The target is a DUF1905 domain-containing protein from Actinomycetes.

Target sequence: MPWSFVTELIEWRGPAPFVFAPMPEEMSAELKEAARGLMYWGQVPVTAIIGATEFDTAVWPRDGRFLVPIKAVVQRAERVDVGDAVSVRLDVREDQLRD

Starting nanobody, numbered sequentially along the chain: EVQLVESGGGVVQPGGSLRLSCAASGFSLRFFGMSWVRQAPGKGPEWVSYIDDDGDDTRYADSVKGRFTISRDNSKNTLYLQMNSLRPEDTALYYCAKPFGPDIRTEYDLSSQGTLVTVSS

Here is the predicted structure of the unmutated complex.
């Protein structure tokens, strides 16, 4: 997986709380360029790994960064919560490039 | 072409039920969370429900909780809303929408045209 970073989990308190792993700004710019032509209105389908847990999702653009949604099942499996530092590995879902 | 097409609206009496469907084409629904939104005549949009990409996380507006159930079938690329115990105040244009950011209630980058649900005695 070409992107690997350490980040702190954050909570978004919209109409329903979400937990995100923010991607660093420079890596977000790289991902945006690599995903050119397959983005769905700014979102990028990815496969991500935290610890031993692999999961599919779409990253959300915010303020020059992509946010990786971290579901409760991933949080439980890896025993992480908001405020914890996590190591994230991710790559673009290649099957979206072929549609 | 990318689109969302909803169906299943109509006229029902109070206490009745309807099931709405929203079929996606041109992209795979399985990567994205989805919302149902409604707009009553003369009112702004009101978020109704949200479901995450694999269906494990479902959320509802307080006004519909316990009466409406959101679901999805990723193998059919389709989103559903089961509406039970309908009330006259549920009368609205209902549409499905794809959130593009963390504010799933107000930020959409794709939506269907809407199907009218009328609940009247």
């Amino acid at each position: 997986m070409p992107w690997s970073f350490v980040t702190e989990l954050i909570e978004w308190r919209g109409p329903a709380p979400f937990v995100f792993a923010p991607m660093p700004e420079e890596m977000s710019a790289e991902l945006k360029e690599a995903a050119r032509g397959l983005m769905y209105w700014g979102q990028v389908p990815v496969t991500a790994i935290i610890g031993a847990t692999e999961f599919d999702t779409a990253v959300w653009p915010r303020d020059g960064r992509f946010l990786v949604p971290i579901k409760a099942v991933v949080q439980r499996a890896e025993r992480v919560d908001v405020g914890d530092a996590v190591s994230v590995r991710l790559d673009v879902r290649e099957d979206q490039l072929r549609d | 072409e990318v689109q969302l097409v909803e169906s299943g609206g109509g006229v029902v009496q109070p206490g009745g039920s309807l099931r709405l469907s929203c079929a996606a084409s041109g992209f795979s629904l399985r990567f994205f969370g989805m919302s149902w939104v409604r707009q009553a005549p003369g009112k702004g949009p009101e978020w109704v429900s949200y479901i995450d990409d694999d269906g494990d996380d479902t959320r509802y507006a307080d006004s519909v909780k316990g009466r409406f159930t959101i679901s999805r079938d990723n193998s059919k690329n389709t989103l559903y809303l089961q509406m039970n115990s309908l009330r006259p105040e549920d009368t609205a244009l209902y549409y499905c929408a794809k959130p593009f950011g963390p504010d799933i209630r107000t930020e959409y980058d794709l939506s269907s045209q809407g199907t009218l649900v009328t609940v009247s005695s």

All structures and binding effects here are computed predictions, with nothing measured by experiment.

What happens with glycine in place of the binder's Arg30, lysine in place of Asp52 and arginine in place of Ile104? Arg30 lies near the target's like-charged Arg93, Asp52 pairs with its Lys71, and Ile104 rests against its Phe18 and Trp60.

Prediction: The modelled interaction gets weaker, with no reliable binding pose, so the starting design remains the parent sequence. Positive charges beside a lysine and an aromatic patch may be responsible, but the changes are not separated.

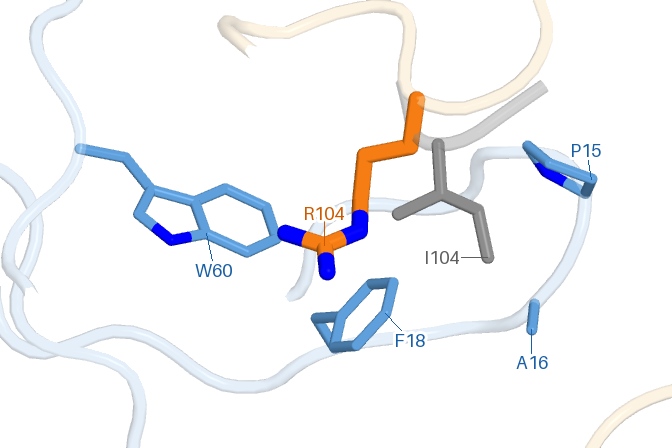
Arginine (orange) in place of Ile104 (gray), overlaid on the parent's pose, with target Pro15, Ala16, Phe18 and Trp60 in blue. Dashes in these pictures mark polar contacts in a single prediction; a bond that most other predictions lack is treated as absent in the text.

How does tryptophan in place of both Pro102 and Arg105 fare? The proline nestles among target Trp12, Phe20 and Trp60, while the arginine touches target Pro15.

Prediction: This is a predicted loss, and the binder's placement becomes uncertain. The aromatic pocket around the compact proline may lack room for tryptophan, though either change could contribute.

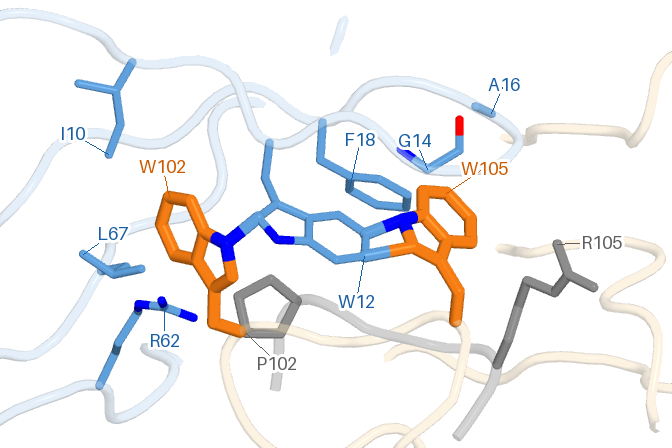
Tryptophans in place of Pro102 and Arg105, with target Trp12, Ala16, Phe18 and Arg62.

What follows from lysine in place of Phe100 and tryptophan in place of Asp109? Phe100 only grazes target Trp41, Gln43, Trp60 and Pro61, and Asp109 leans on that same Trp41.

Prediction: The modelled interaction gets stronger, and both changes are carried forward. Trp109 meets target Trp41, while Lys100 stays peripheral. Binder Phe31 gains a backbone hydrogen bond with target Ala58, and binder Asp53 bonds to target Thr57, suggesting better seating overall.

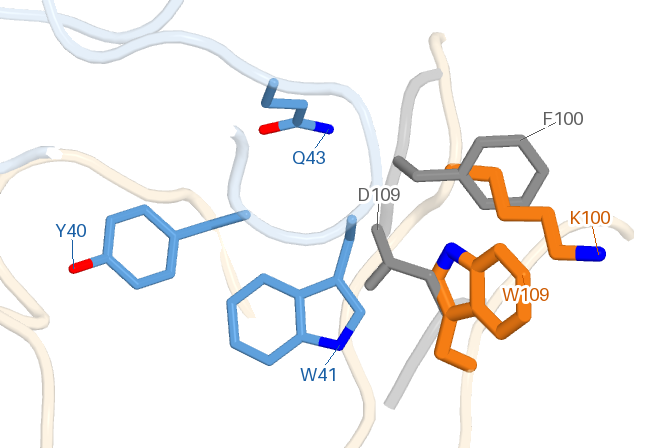
Lysine in place of Phe100 and tryptophan in place of Asp109, with target Tyr40, Trp41 and Gln43.

What about proline in place of Phe32, arginine in place of Gly101 and serine in place of Trp109? On the target, the first contacts Tyr40, Gln43 and Ala58, the second brushes Trp60, and the third touches Trp41.

Prediction: A large predicted loss follows, without a dependable pose. Removing two aromatic side chains or distorting the loops could account for it.

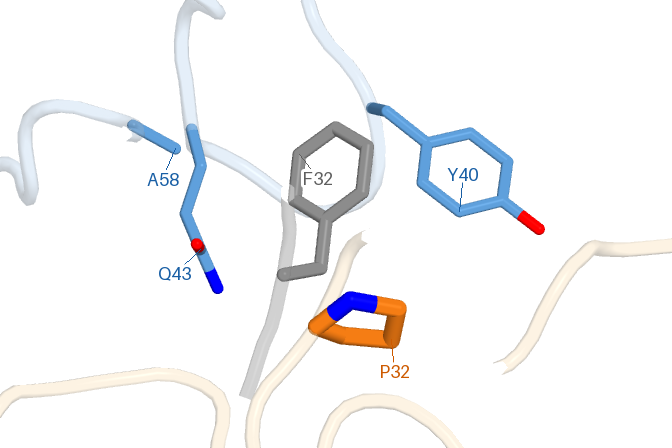
Proline in place of Phe32, with target Tyr40, Gln43 and Ala58.

How does the complex respond to methionine in place of Phe27 and tryptophan in place of Phe32? Phe27 lies against target Tyr40 and Trp41, and Phe32 against target Tyr40, Gln43 and Ala58.

Prediction: The pair is predicted to destabilize the complex greatly, and no clear arrangement emerges. Tryptophan may be too bulky, or methionine a poor substitute for a flat ring.

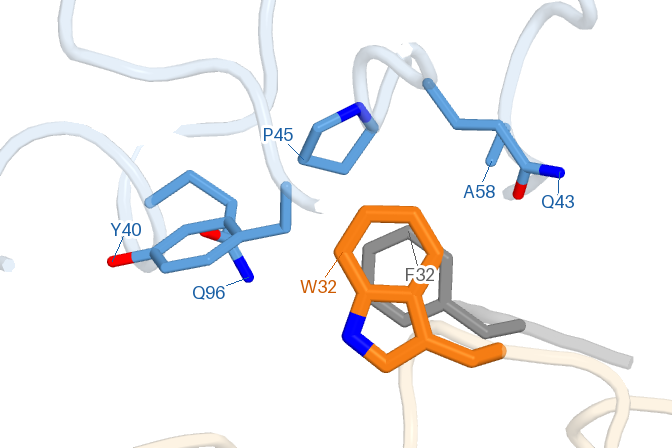
Tryptophan in place of Phe32, with target Tyr40, Gln43, Pro45 and Ala58.

What is the effect of histidine in place of Ser28 and aspartate in place of Glu107? The serine hydrogen-bonds to target Gln96, and the glutamate forms a salt bridge with target Arg62.

Prediction: The modelled interaction is about the same, and the parent sequence stays. His28 keeps the bond and adds packing against target Gln96, while the shorter Asp107 loses the bridge. These effects may cancel, or both may be minor.

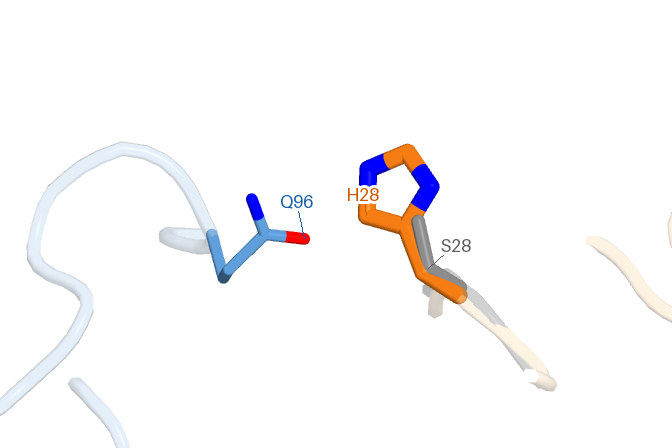
Histidine in place of Ser28, with target Gln96.

What does isoleucine in place of Phe32 do on its own? The ring being replaced touches target Tyr40, Gln43 and Ala58.

Prediction: The modelled interaction gets much weaker, and the binder cannot be placed reliably. Hydrophobicity alone seems insufficient here, and a side chain branched near the backbone probably fits badly.

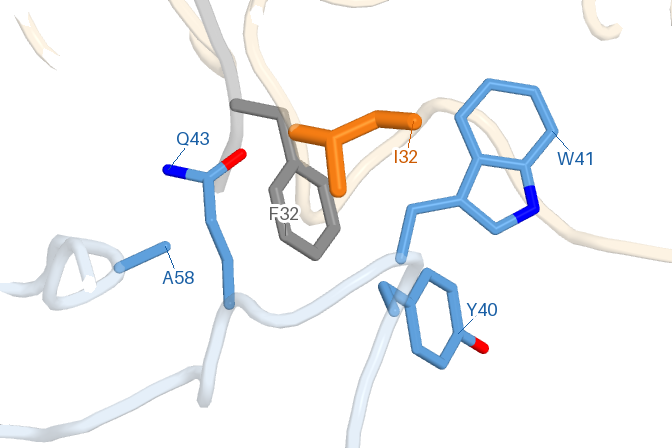
Isoleucine in place of Phe32, with target Tyr40, Trp41, Gln43 and Ala58.

And leucine in place of Phe32, facing the same target residues?

Prediction: The result is a predicted loss, milder than with isoleucine. Leucine reaches target Tyr40 and Gln43 but not Ala58, which also loses its backbone bond with binder Phe31. A ring at position 32 may help hold its neighbor in place.

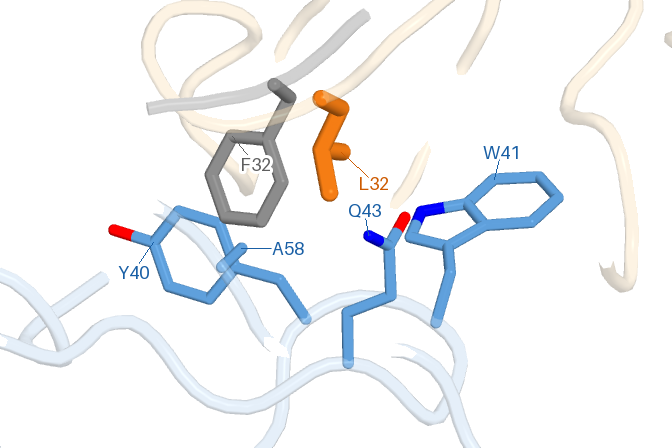
Leucine in place of Phe32, with target Tyr40, Trp41, Gln43 and Ala58.

What comes of glutamate in place of Asp57, a binder residue that only skims target Phe18?

Prediction: This change is predicted to stabilize the complex and joins the parent sequence. Glu57 just reaches target Ala72, and binder Arg59 loses a hydrogen bond to the backbone of target Ala16. The contacts do not explain the gain.

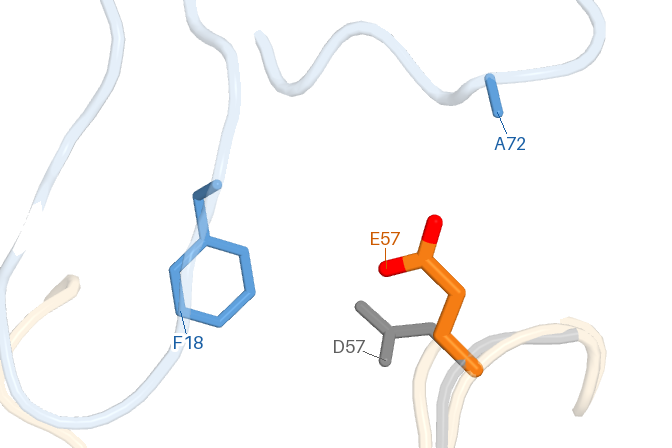
Glutamate in place of Asp57, with target Phe18 and Ala72.

How does a variant with histidine in place of Arg30 and isoleucine in place of Phe32 compare? Arg30 bridges to target Asp56 near target Arg93, and Phe32 contacts target Tyr40, Gln43, Pro45 and Ala58.

Prediction: The predicted loss is large. His30 and Ile32 make only glancing contact, with target Gln96 and Gln43 respectively. Isoleucine was already very costly alone, so the share due to the missing salt bridge is unclear.

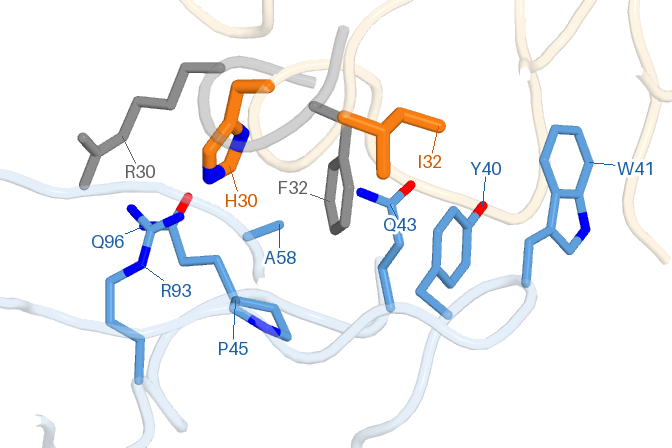
Isoleucine in place of Phe32 and histidine in place of Arg30, with target Tyr40, Gln43, Ala58, Arg93 and Gln96.

What happens with leucine in place of Phe27, which sits against target Tyr40 and Trp41?

Prediction: The modelled interaction gets weaker. Leucine retains target Tyr40 but loses Trp41, suggesting that the broader phenyl ring is better at spanning both.

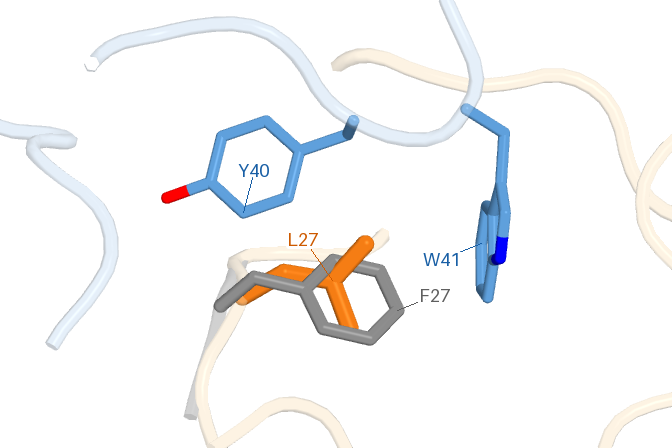
Leucine in place of Phe27, with target Tyr40 and Trp41.

How does threonine in place of Pro99 fare? The proline touches target Trp60, and its backbone hydrogen-bonds to target Gln43.

Prediction: Predicted binding is essentially unchanged, and the parent sequence keeps proline. The backbone bond survives, as it needs no particular side chain. The contact with target Trp60 goes, perhaps offset by a new one between binder Pro102 and target Phe18.

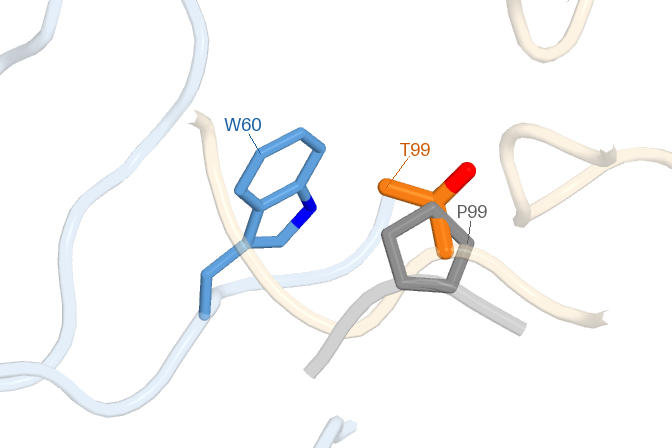
Threonine in place of Pro99, with target Trp60.

What about tyrosine in place of Phe32, whose ring meets target Tyr40, Gln43, Pro45 and Ala58?

Prediction: A predicted gain makes this variant the parent sequence. Tyr32 lies against target Trp41 and Ala58. New hydrogen bonds link the backbone of binder Gly26 to target Tyr40, and binder Glu57 to the backbone of target Ala72. Tyrosine preserves the flat ring and may shift the binder favorably, although no bond from its hydroxyl appears.

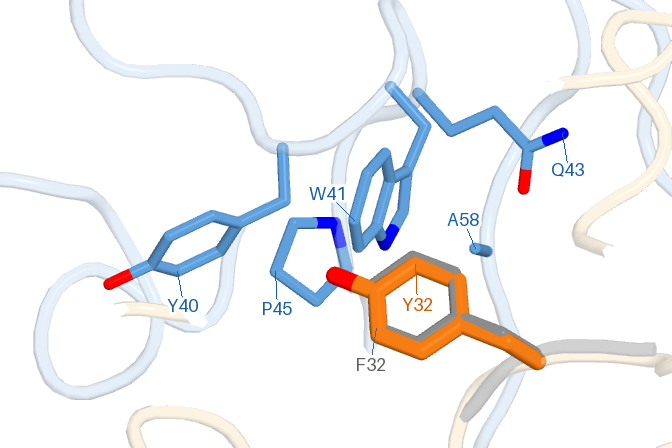
Tyrosine in place of Phe32, with target Tyr40, Trp41, Gln43, Pro45 and Ala58.

What follows from asparagine in place of Asp53 and glutamate in place of Arg105? Asp53 hydrogen-bonds to target Thr57 and pairs with target Lys71, while Arg105 rests on target Pro15.

Prediction: Together they are predicted to stabilize the complex, and both are kept. Asn53 bonds to target Lys71 and the backbone of target Asp56, and Glu105 still touches the proline. The binder's own Asp52 and Asp56 gain salt bridges to that lysine, so thinning a crowded acidic loop may help, though neither change is tested alone.

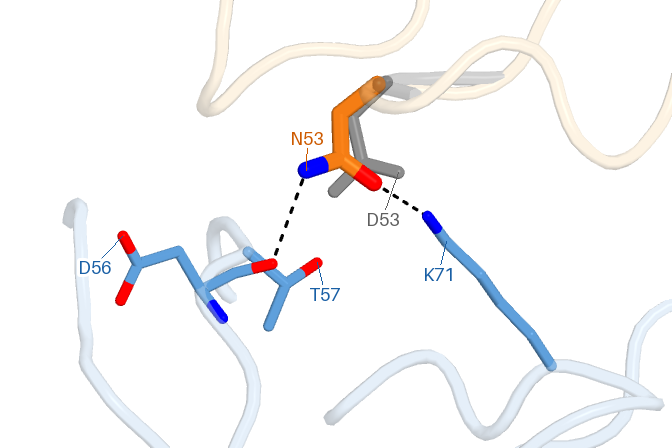
Asparagine in place of Asp53, with target Asp56, Thr57 and Lys71.

What is the effect of tyrosine in place of Asp52, serine in place of Lys98 and aspartate in place of Trp109? Asp52 bridges to target Lys71. The other two touch target Trp41, and Lys98 also hydrogen-bonds to target Gln43.

Prediction: The modelled interaction gets stronger, and all three enter the parent sequence. Tyr52 lies against target Phe18 and Lys71, Ser98 keeps both contacts at its position, and Asp109 has no lasting partner. Binder Leu4 and Met34 now reach target Trp41, which may settle deeper beside smaller side chains. No single change can be credited.

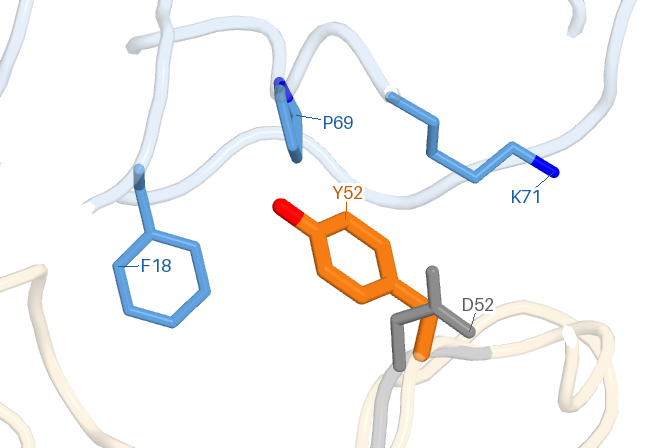
Tyrosine in place of Asp52, with target Phe18, Pro69 and Lys71.

How does the complex respond to leucine in place of Tyr52 and isoleucine in place of Arg59? Tyr52 touches target Phe18 and Lys71, while Arg59 touches target Ala16 and bonds to the backbone of target Pro17.

Prediction: The modelled interaction holds roughly level, and neither change is kept. Leu52 retains only target Lys71, while Ile59 covers target Pro15, Ala16 and Phe18. That nonpolar contact may balance lost polar ones, including the bridge from binder Asp56 to target Lys71.

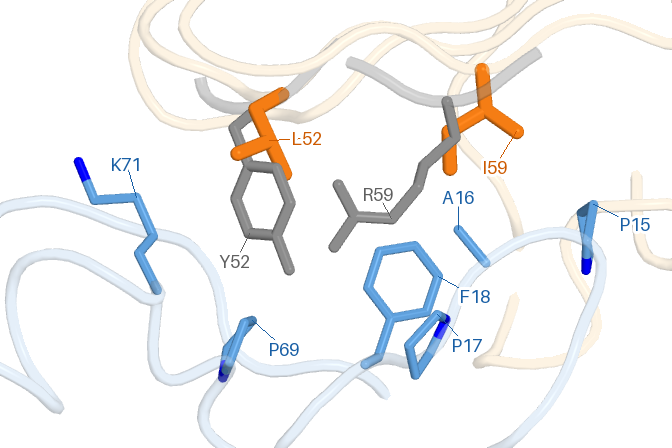
Isoleucine in place of Arg59 and leucine in place of Tyr52, with target Pro15, Ala16, Phe18 and Lys71.

The best design overall, a large predicted gain over the start, carries Tyr32, Tyr52, Asn53, Glu57, Ser98, Lys100 and Glu105: EVQLVESGGGVVQPGGSLRLSCAASGFSLRFYGMSWVRQAPGKGPEWVSYIYNDGDETRYADSVKGRFTISRDNSKNTLYLQMNSLRPEDTALYYCASPKGPDIETEYDLSSQGTLVTVSS

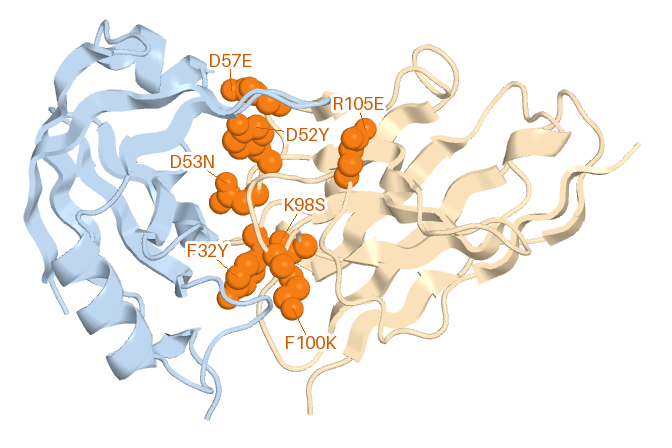
The final complex, with the target pale blue, the binder pale orange and side chains that differ from the start as orange spheres.

The predictions favor single aromatic rings against the target's Tyr40 and Trp41: phenylalanine at binder position 27, and tyrosine ahead of phenylalanine at 32. They disfavor leucine at either position and especially isoleucine at 32. Nearby, binder Phe31 pairs its backbone with target Ala58, while positions 98 and 99 hydrogen-bond to target Gln43.

Against the target's Trp12, Phe18, Phe20 and Trp60, the favored designs keep compact, nonpolar Pro102 and Ile104, with binder Asp103 bridging to target Arg62 in the best one. Around target Lys71, that design mixes acidic residues at binder positions 54, 56 and 57 with neutral Tyr52 and Asn53. Bulk at 102 and positive charge at 52 or 104 look worth avoiding, although that evidence comes only from combined changes.